# Shaping a minibinder for fructose-6-phosphate aldolase

The target is fructose-6-phosphate aldolase from Bacteroidota, or possibly one domain of it.

Target sequence: MYILKTKGTAKIPDYVQIRDAEFILSSHFTLKEMNASLSRNGMAKYKDRLMGIINDLPFGELKQFDL

Starting minibinder, 79 residues: SSAFEDVIAKALEEADEAINAGEKNIEITIEEKELKGEIDDEDDVKELAEQIELLLIKKTDIIVKKAGGKYKVTFNIIN

Co-folded model of the target and the binder:
Amino acid sequence: MYILKTKGTAKIPDYVQIRDAEFILSSHFTLKEMNASLSRNGMAKYKDRLMGIINDLPFGELKQFDL
Amino acid sequence: SSAFEDVIAKALEEADEAINAGEKNIEITIEEKELKGEIDDEDDVKELAEQIELLLIKKTDIIVKKAGGKYKVTFNIIN
């Protein structure tokens, strides 16, 4: 699976996107809503791992990872 | 929250589907009313399009044109 964190602007928030192994968009949410968004959509059991990855990931860096 | 979040989500979904179908020139239309008065000019729409480009994980040329209460945003994929 892949994760990307994008840096926003004054008007546009920071985003997180998650893509599956086929590079299909799985989730897309604002960084500020990360906790609520990861609690939904069947990712709740991976939430702590995903939050750790997202918090440590530099903006603009596409990371491949396995759950 | 906002008009930007809804527009970005829709535009990302539309553009990503077009890319997956093999299209190299993707056009999306953003109605001025969808922006809820938070964006008034083409430069702000260009900034929004640049953020969408980051989310597409593609290098593109971006063209923004305003016509009749709509912004037409074209992403031309460069490789």

The target's site spans strands carrying T6, Y15, Q17, R19, H28 and T30, and loops carrying K11, I12, P13, L25 and E33. The binder meets it with two helices and nearby loops. Every structure and binding effect here comes from computation, not experiment. Each step changes the binder, starting from the best design so far and comparing against it.

## 1. E5Q+E38D

Binder E5 rests on target T30, near the like-charged E33, while binder E38 makes a backbone hydrogen bond to target K11. Would E5Q+E38D bind more weakly or more strongly?

Result: Probably neither; predicted binding is roughly equal.

The charge clash goes, but so does the hydrogen bond. The effects may cancel, or both be small. The starting design stays.

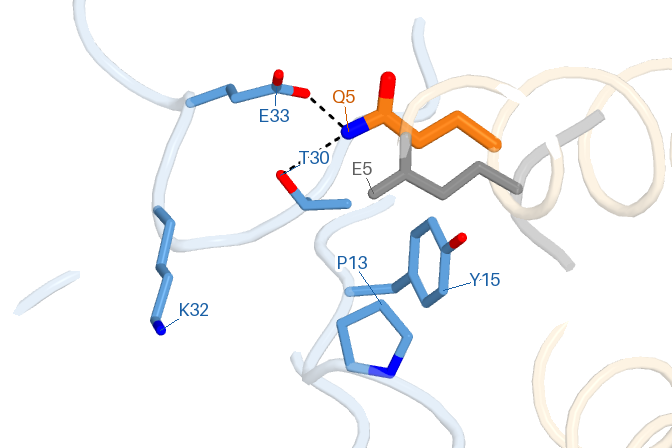
E5Q near target T30 and E33, with the old side chain gray, the new one orange and target residues blue. In every panel, a dashed line is a polar contact in that particular model; the text follows the consensus of the predictions, so the two can differ.

## 2. D16I+E38D

In the first helix, D16 forms a salt bridge with target R19; loop residue E38 bonds to target K11. Does D16I+E38D affect binding?

Result: It seems to: predicted binding weakens.

The variant cannot be placed reliably on the target. Isoleucine's inability to form a salt bridge is a plausible cause.

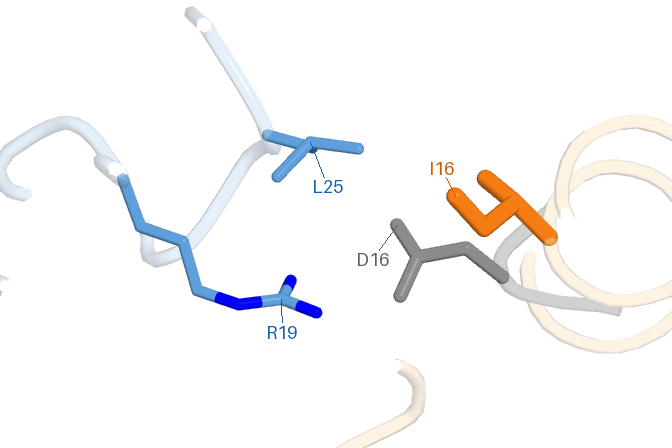
D16I beside target R19 and L25.

## 3. Q51H+L55M

In the second helix, Q51 touches target T9 and I12 and bonds to K7's backbone. Binder L55 lies against target T6 and H28. Is Q51H+L55M a poorer binder?

Result: No, it is predicted to be far better, and both changes carry forward.

H51 meets target G8, T9 and I12. M55 reaches target Y15 and keeps its backbone hydrogen bonds to Q17 and R19. A flat ring and a flexible chain may fit this surface better, though their contributions cannot be separated.

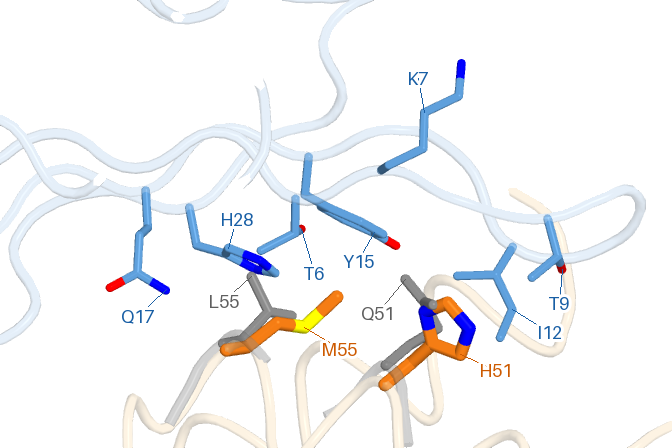
Q51H+L55M among target T9, I12, Y15 and H28.

## 4. I8L+E47A

I8, in the first helix, contacts target Y15; binder E47 now has no steady partner. Would I8L+E47A bind more weakly or more strongly?

Result: More strongly, by prediction. Both changes are kept.

L8 still meets target Y15, and A47 only grazes target I12. Binder F4 gains target I12 and P13, and binder E13 bonds to target H28, while some other contacts fade. The first helix may be settling differently.

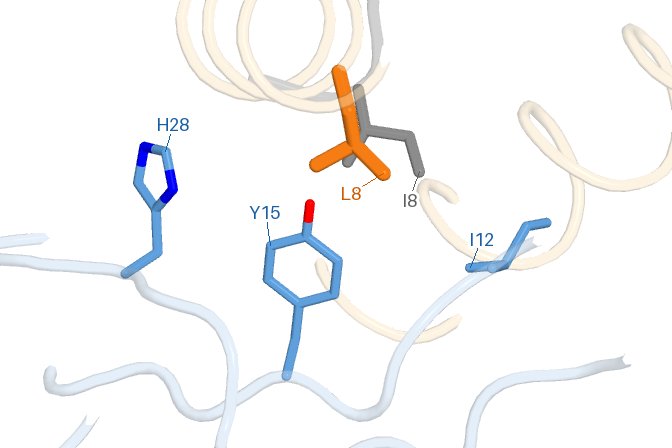
I8L near target I12, Y15 and H28.

## 5. F4Y+D44E

F4 sits on target I12 and P13, and D44 pairs with target K11. Does F4Y+D44E affect binding?

Result: It seems to: modelled binding weakens sharply.

E44 keeps the salt bridge, while Y4 trades target P13 for K11. The added hydroxyl may suit this nonpolar patch poorly, but the longer acid could also contribute.

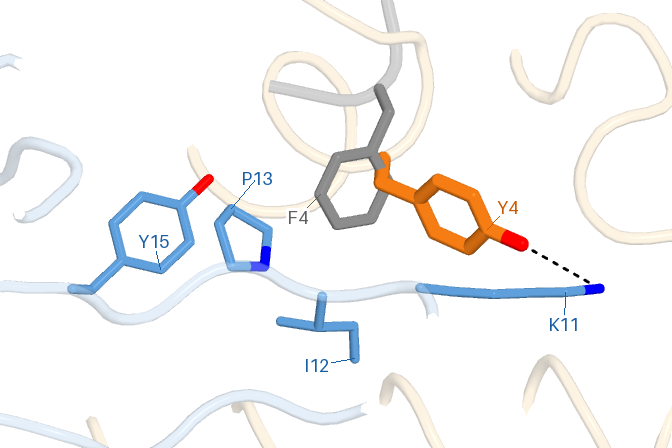
F4Y beside target K11, I12 and P13.

## 6. L12K

L12, in the first helix, nestles against target L25 and H28. Is L12K a poorer binder?

Result: Yes, it is predicted to be far poorer.

No dependable bound arrangement emerges. The likely problem is a charge where the target favors nonpolar packing.

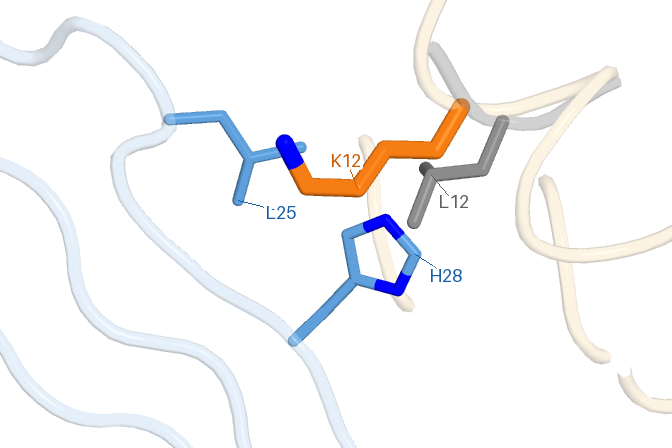
L12K laid onto the earlier design's pose, beside target L25 and H28.

## 7. M55I+I57F

M55 touches target T6 and Y15, and loop residue I57 meets target L4, F23 and L62. Would M55I+I57F bind more weakly or more strongly?

Result: Much more weakly, the prediction says.

F57 keeps the same partners, but I55 swaps target Y15 for H28, and binder L12 loses target L25. Branching at 55 or bulk at 57 may shift the whole binder.

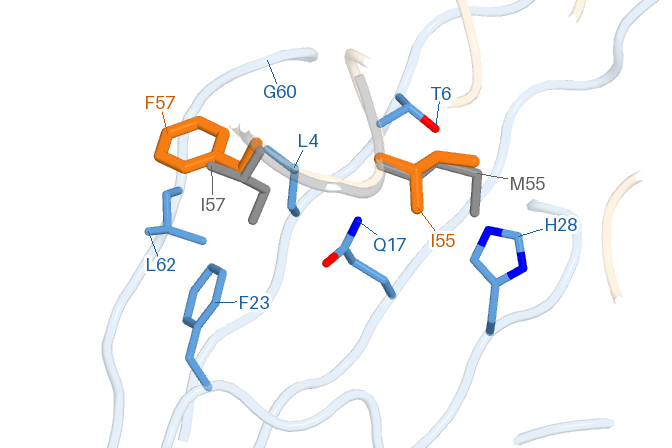
M55I+I57F among target L4, T6, F23, H28 and L62.

## 8. E13S+H51E

E13 hydrogen-bonds to target H28. H51 by now bonds to target T6 and K7's backbone, and touches I12 and Y15. Does E13S+H51E affect binding?

Result: Apparently so: computed binding weakens.

S13 has no lasting contact, and E51 retains only target I12. Lost hydrogen bonds at either position could explain the drop.

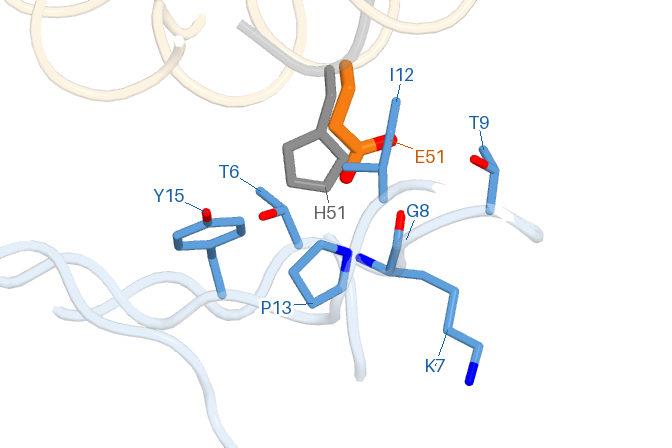
H51E near target T6, K7, I12 and Y15.

## 9. E5K+A47N

E5 lies on target T30 near E33, and A47 brushes target I12. Is E5K+A47N a poorer binder?

Result: Yes, a far poorer one in the model.

K5 gains a salt bridge with target E33, but binder E13, H51 and M55 each lose some packing. An attractive charge pair apparently cannot make up for a looser fit elsewhere.

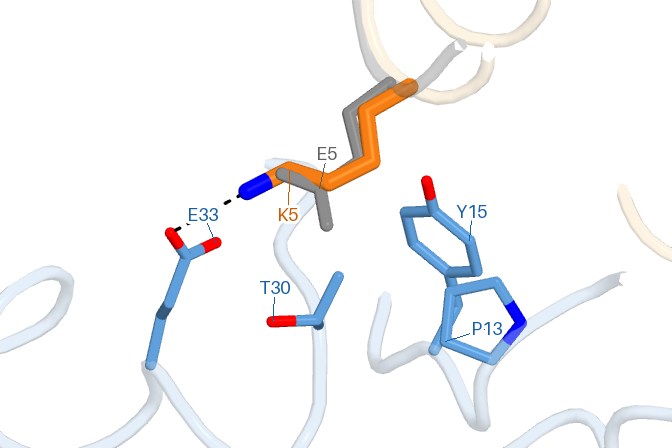
E5K beside target T30 and E33.

## 10. L12R+E13D

L12 contacts target L25 and H28, and its neighbor E13 bonds to that same histidine. Would L12R+E13D bind more weakly or more strongly?

Result: Much weaker binding is predicted.

R12 keeps both partners and bonds to target H28, while the shorter D13 loses its bond. As with lysine, a charge at 12 may be costly, though D13 could share the blame.

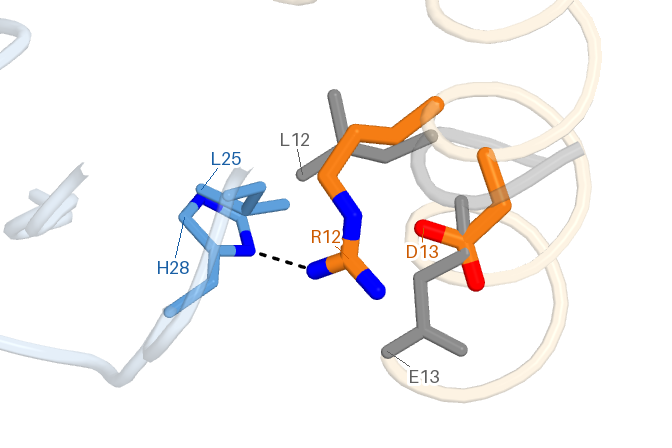
L12R+E13D beside target L25 and H28.

## 11. F4M

F4, near the start of the first helix, covers target I12 and P13. Does F4M affect binding?

Result: It seems to: predicted binding improves, and M4 joins the best design so far.

M4 rests only on target P13, so the contacts do not explain the gain. Perhaps a flexible chain fits this loop more easily than a rigid ring.

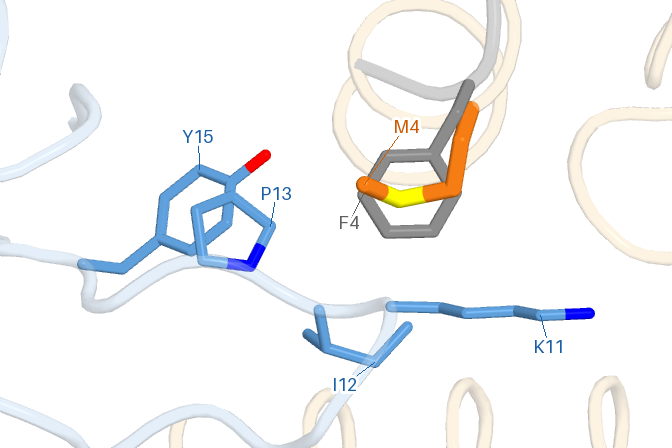
F4M near target I12 and P13.

## 12. A9P+N20T

In the first helix, A9 and N20 only skim target H28 and I24, respectively. Is A9P+N20T a poorer binder?

Result: Yes, it is expected to be far poorer.

P9 reaches target Y15, but binder E13 loses target H28, and binder D40 loses a salt bridge with target K11. Proline lacks a backbone hydrogen-bond donor and probably distorts the helix.

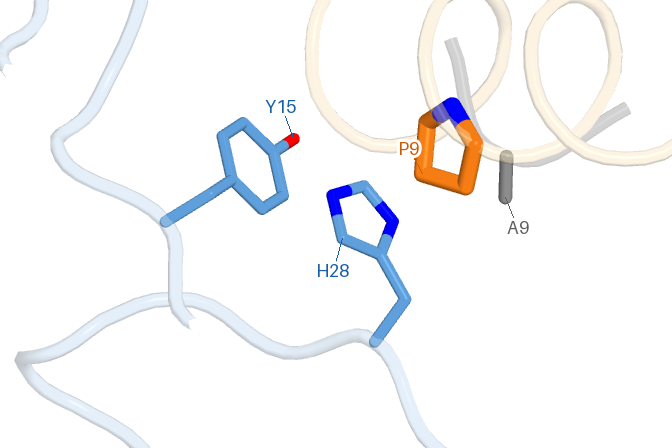
A9P near target Y15 and H28.

## 13. E5A+L8I

E5 leans on target T30, and L8 on target Y15. Would E5A+L8I bind more weakly or more strongly?

Result: Far more weakly, as modelled.

A5 loses target T30. I8 touches target I12 and Y15, yet binder M4, E13 and H51 lose packing. A shorter side chain at 5 or different branching at 8 may unseat the helix.

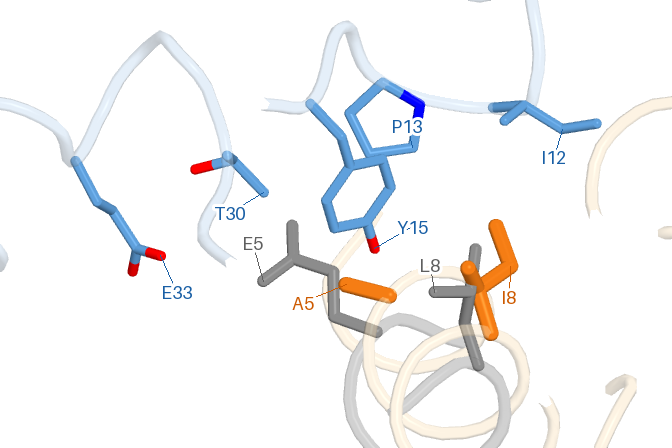
E5A+L8I among target I12, Y15 and T30.

## 14. L8M+D44W

L8 contacts target Y15, while D44, in the second helix, pairs with target K11. Does L8M+D44W affect binding?

Result: It appears to: predicted binding falls.

M8 keeps target Y15, and W44 lies against target K11 and I12. Both binder D40 and position 44 lose their salt bridges, which the new packing may not replace.

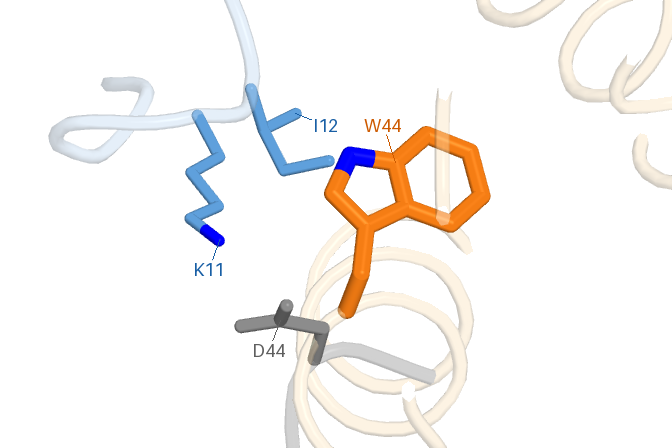
D44W beside target K11 and I12.

## 15. L8I+H51L

L8 and H51 both touch target Y15, and H51 bonds to target T6 and K7. Is L8I+H51L a poorer binder?

Result: Yes, far poorer by prediction.

I8 adds target H28, but L51 keeps only target I12. Leucine's side chain cannot hydrogen-bond, a plausible cost, although I8 also appears in step 13's decline.

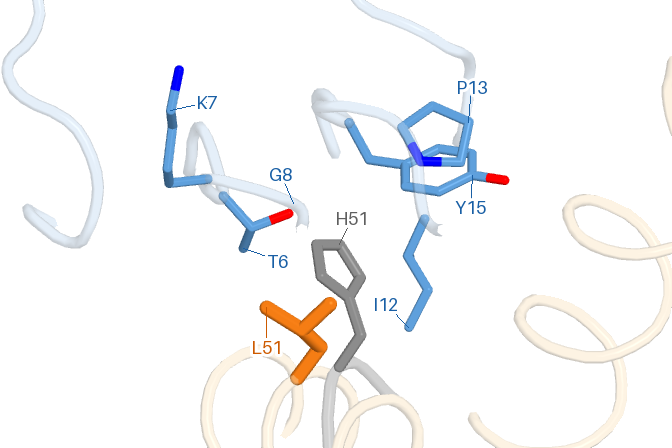
H51L near target T6, K7, I12 and Y15.

## 16. E5S+E38Y

E5 sits against target T30, while E38 now hardly reaches target K11. Would E5S+E38Y bind more weakly or more strongly?

Result: Much more weakly, in the computed comparison.

S5 bonds to target Y15, and Y38 adds little. Binder M4 and E13 lose their partners, suggesting that the new bond comes with a less favorable helix position.

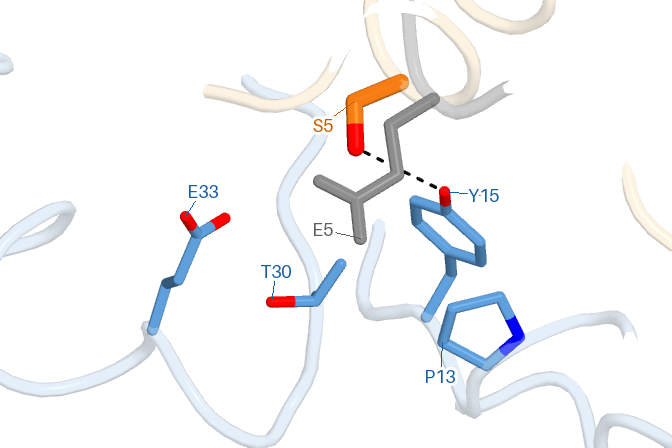
E5S near target Y15, T30 and E33.

## 17. A9T+L56M

A9 lightly touches target H28, and L56 grazes target R19. Does A9T+L56M affect binding?

Result: It seems to: predicted binding drops steeply.

T9 bonds to target H28 as binder E13 lets go of it, and M56 has no steady partner. Threonine may displace a more useful interaction.

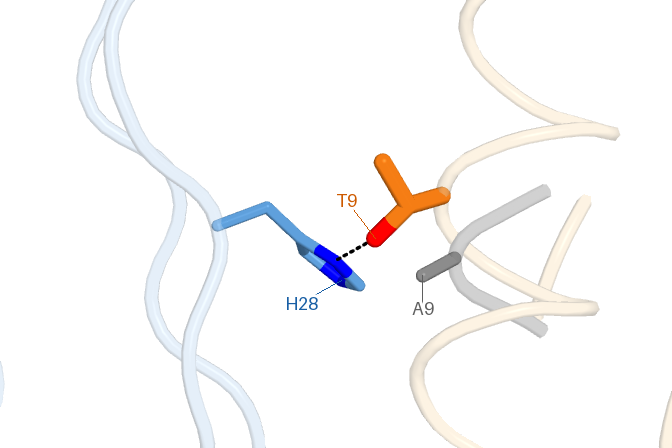
A9T beside target H28.

## 18. E5T+L8E

Binder E5 and L8 meet target T30 and Y15, respectively. Is E5T+L8E a poorer binder?

Result: Yes, it is predicted to be poorer.

T5 holds target T30, but E8 makes only glancing contacts, and binder M4 leaves target P13. A carboxylate probably suits the tyrosine ring less well than leucine does.

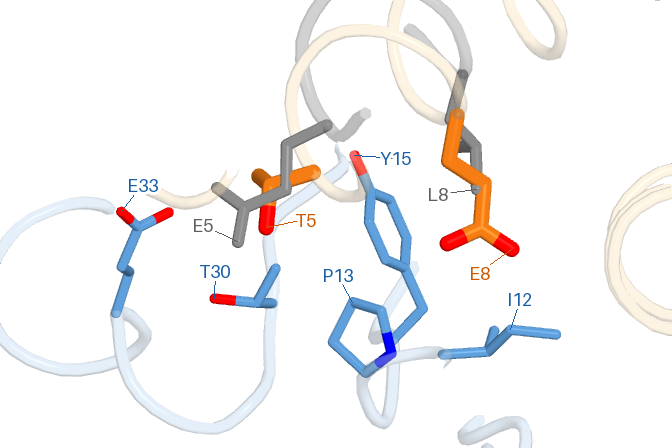
E5T+L8E among target P13, Y15 and T30.

## What this target wants

The best design overall carries F4M+I8L+E47A+Q51H+L55M. It is predicted to bind far better than the start, with a confidently modelled interface.

Final sequence: SSAMEDVLAKALEEADEAINAGEKNIEITIEEKELKGEIDDEDDVKALAEHIELMLIKKTDIIVKKAGGKYKVTFNIIN

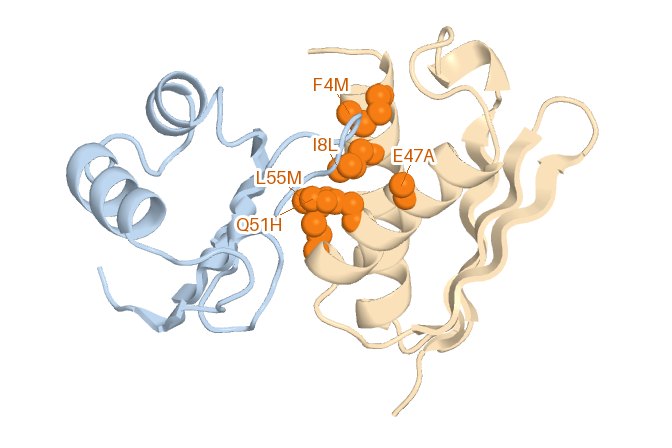
The final complex, with the target pale blue, the binder pale orange and side chains that differ from the start as orange spheres.

The predictions favor nonpolar side chains along the binder's first helix: M4 on target P13, L8 on target Y15, and L12 on target L25 and H28. Further along, binder L48 meets target I12, M55 meets target T6 and Y15, and I57 meets target L4, F23 and L62.

Polar contacts complete the favored interface. Binder H51 combines ring packing with hydrogen bonds to target T6 and K7. Among the binder's acids, E13 bonds to target H28, D16 pairs with target R19, and D40 and D44 pair with target K11. Binder E5 stays despite the nearby target E33, as no variant replacing it comes out ahead.

The predictions argue against charge at binder positions 8 and 12, proline or threonine at 9, and giving up H51 or the salt bridges. Only F4M and L12K are tested alone, so the other preferences are less certain. Overall, they disfavor gaining a new contact at the expense of the packing around it.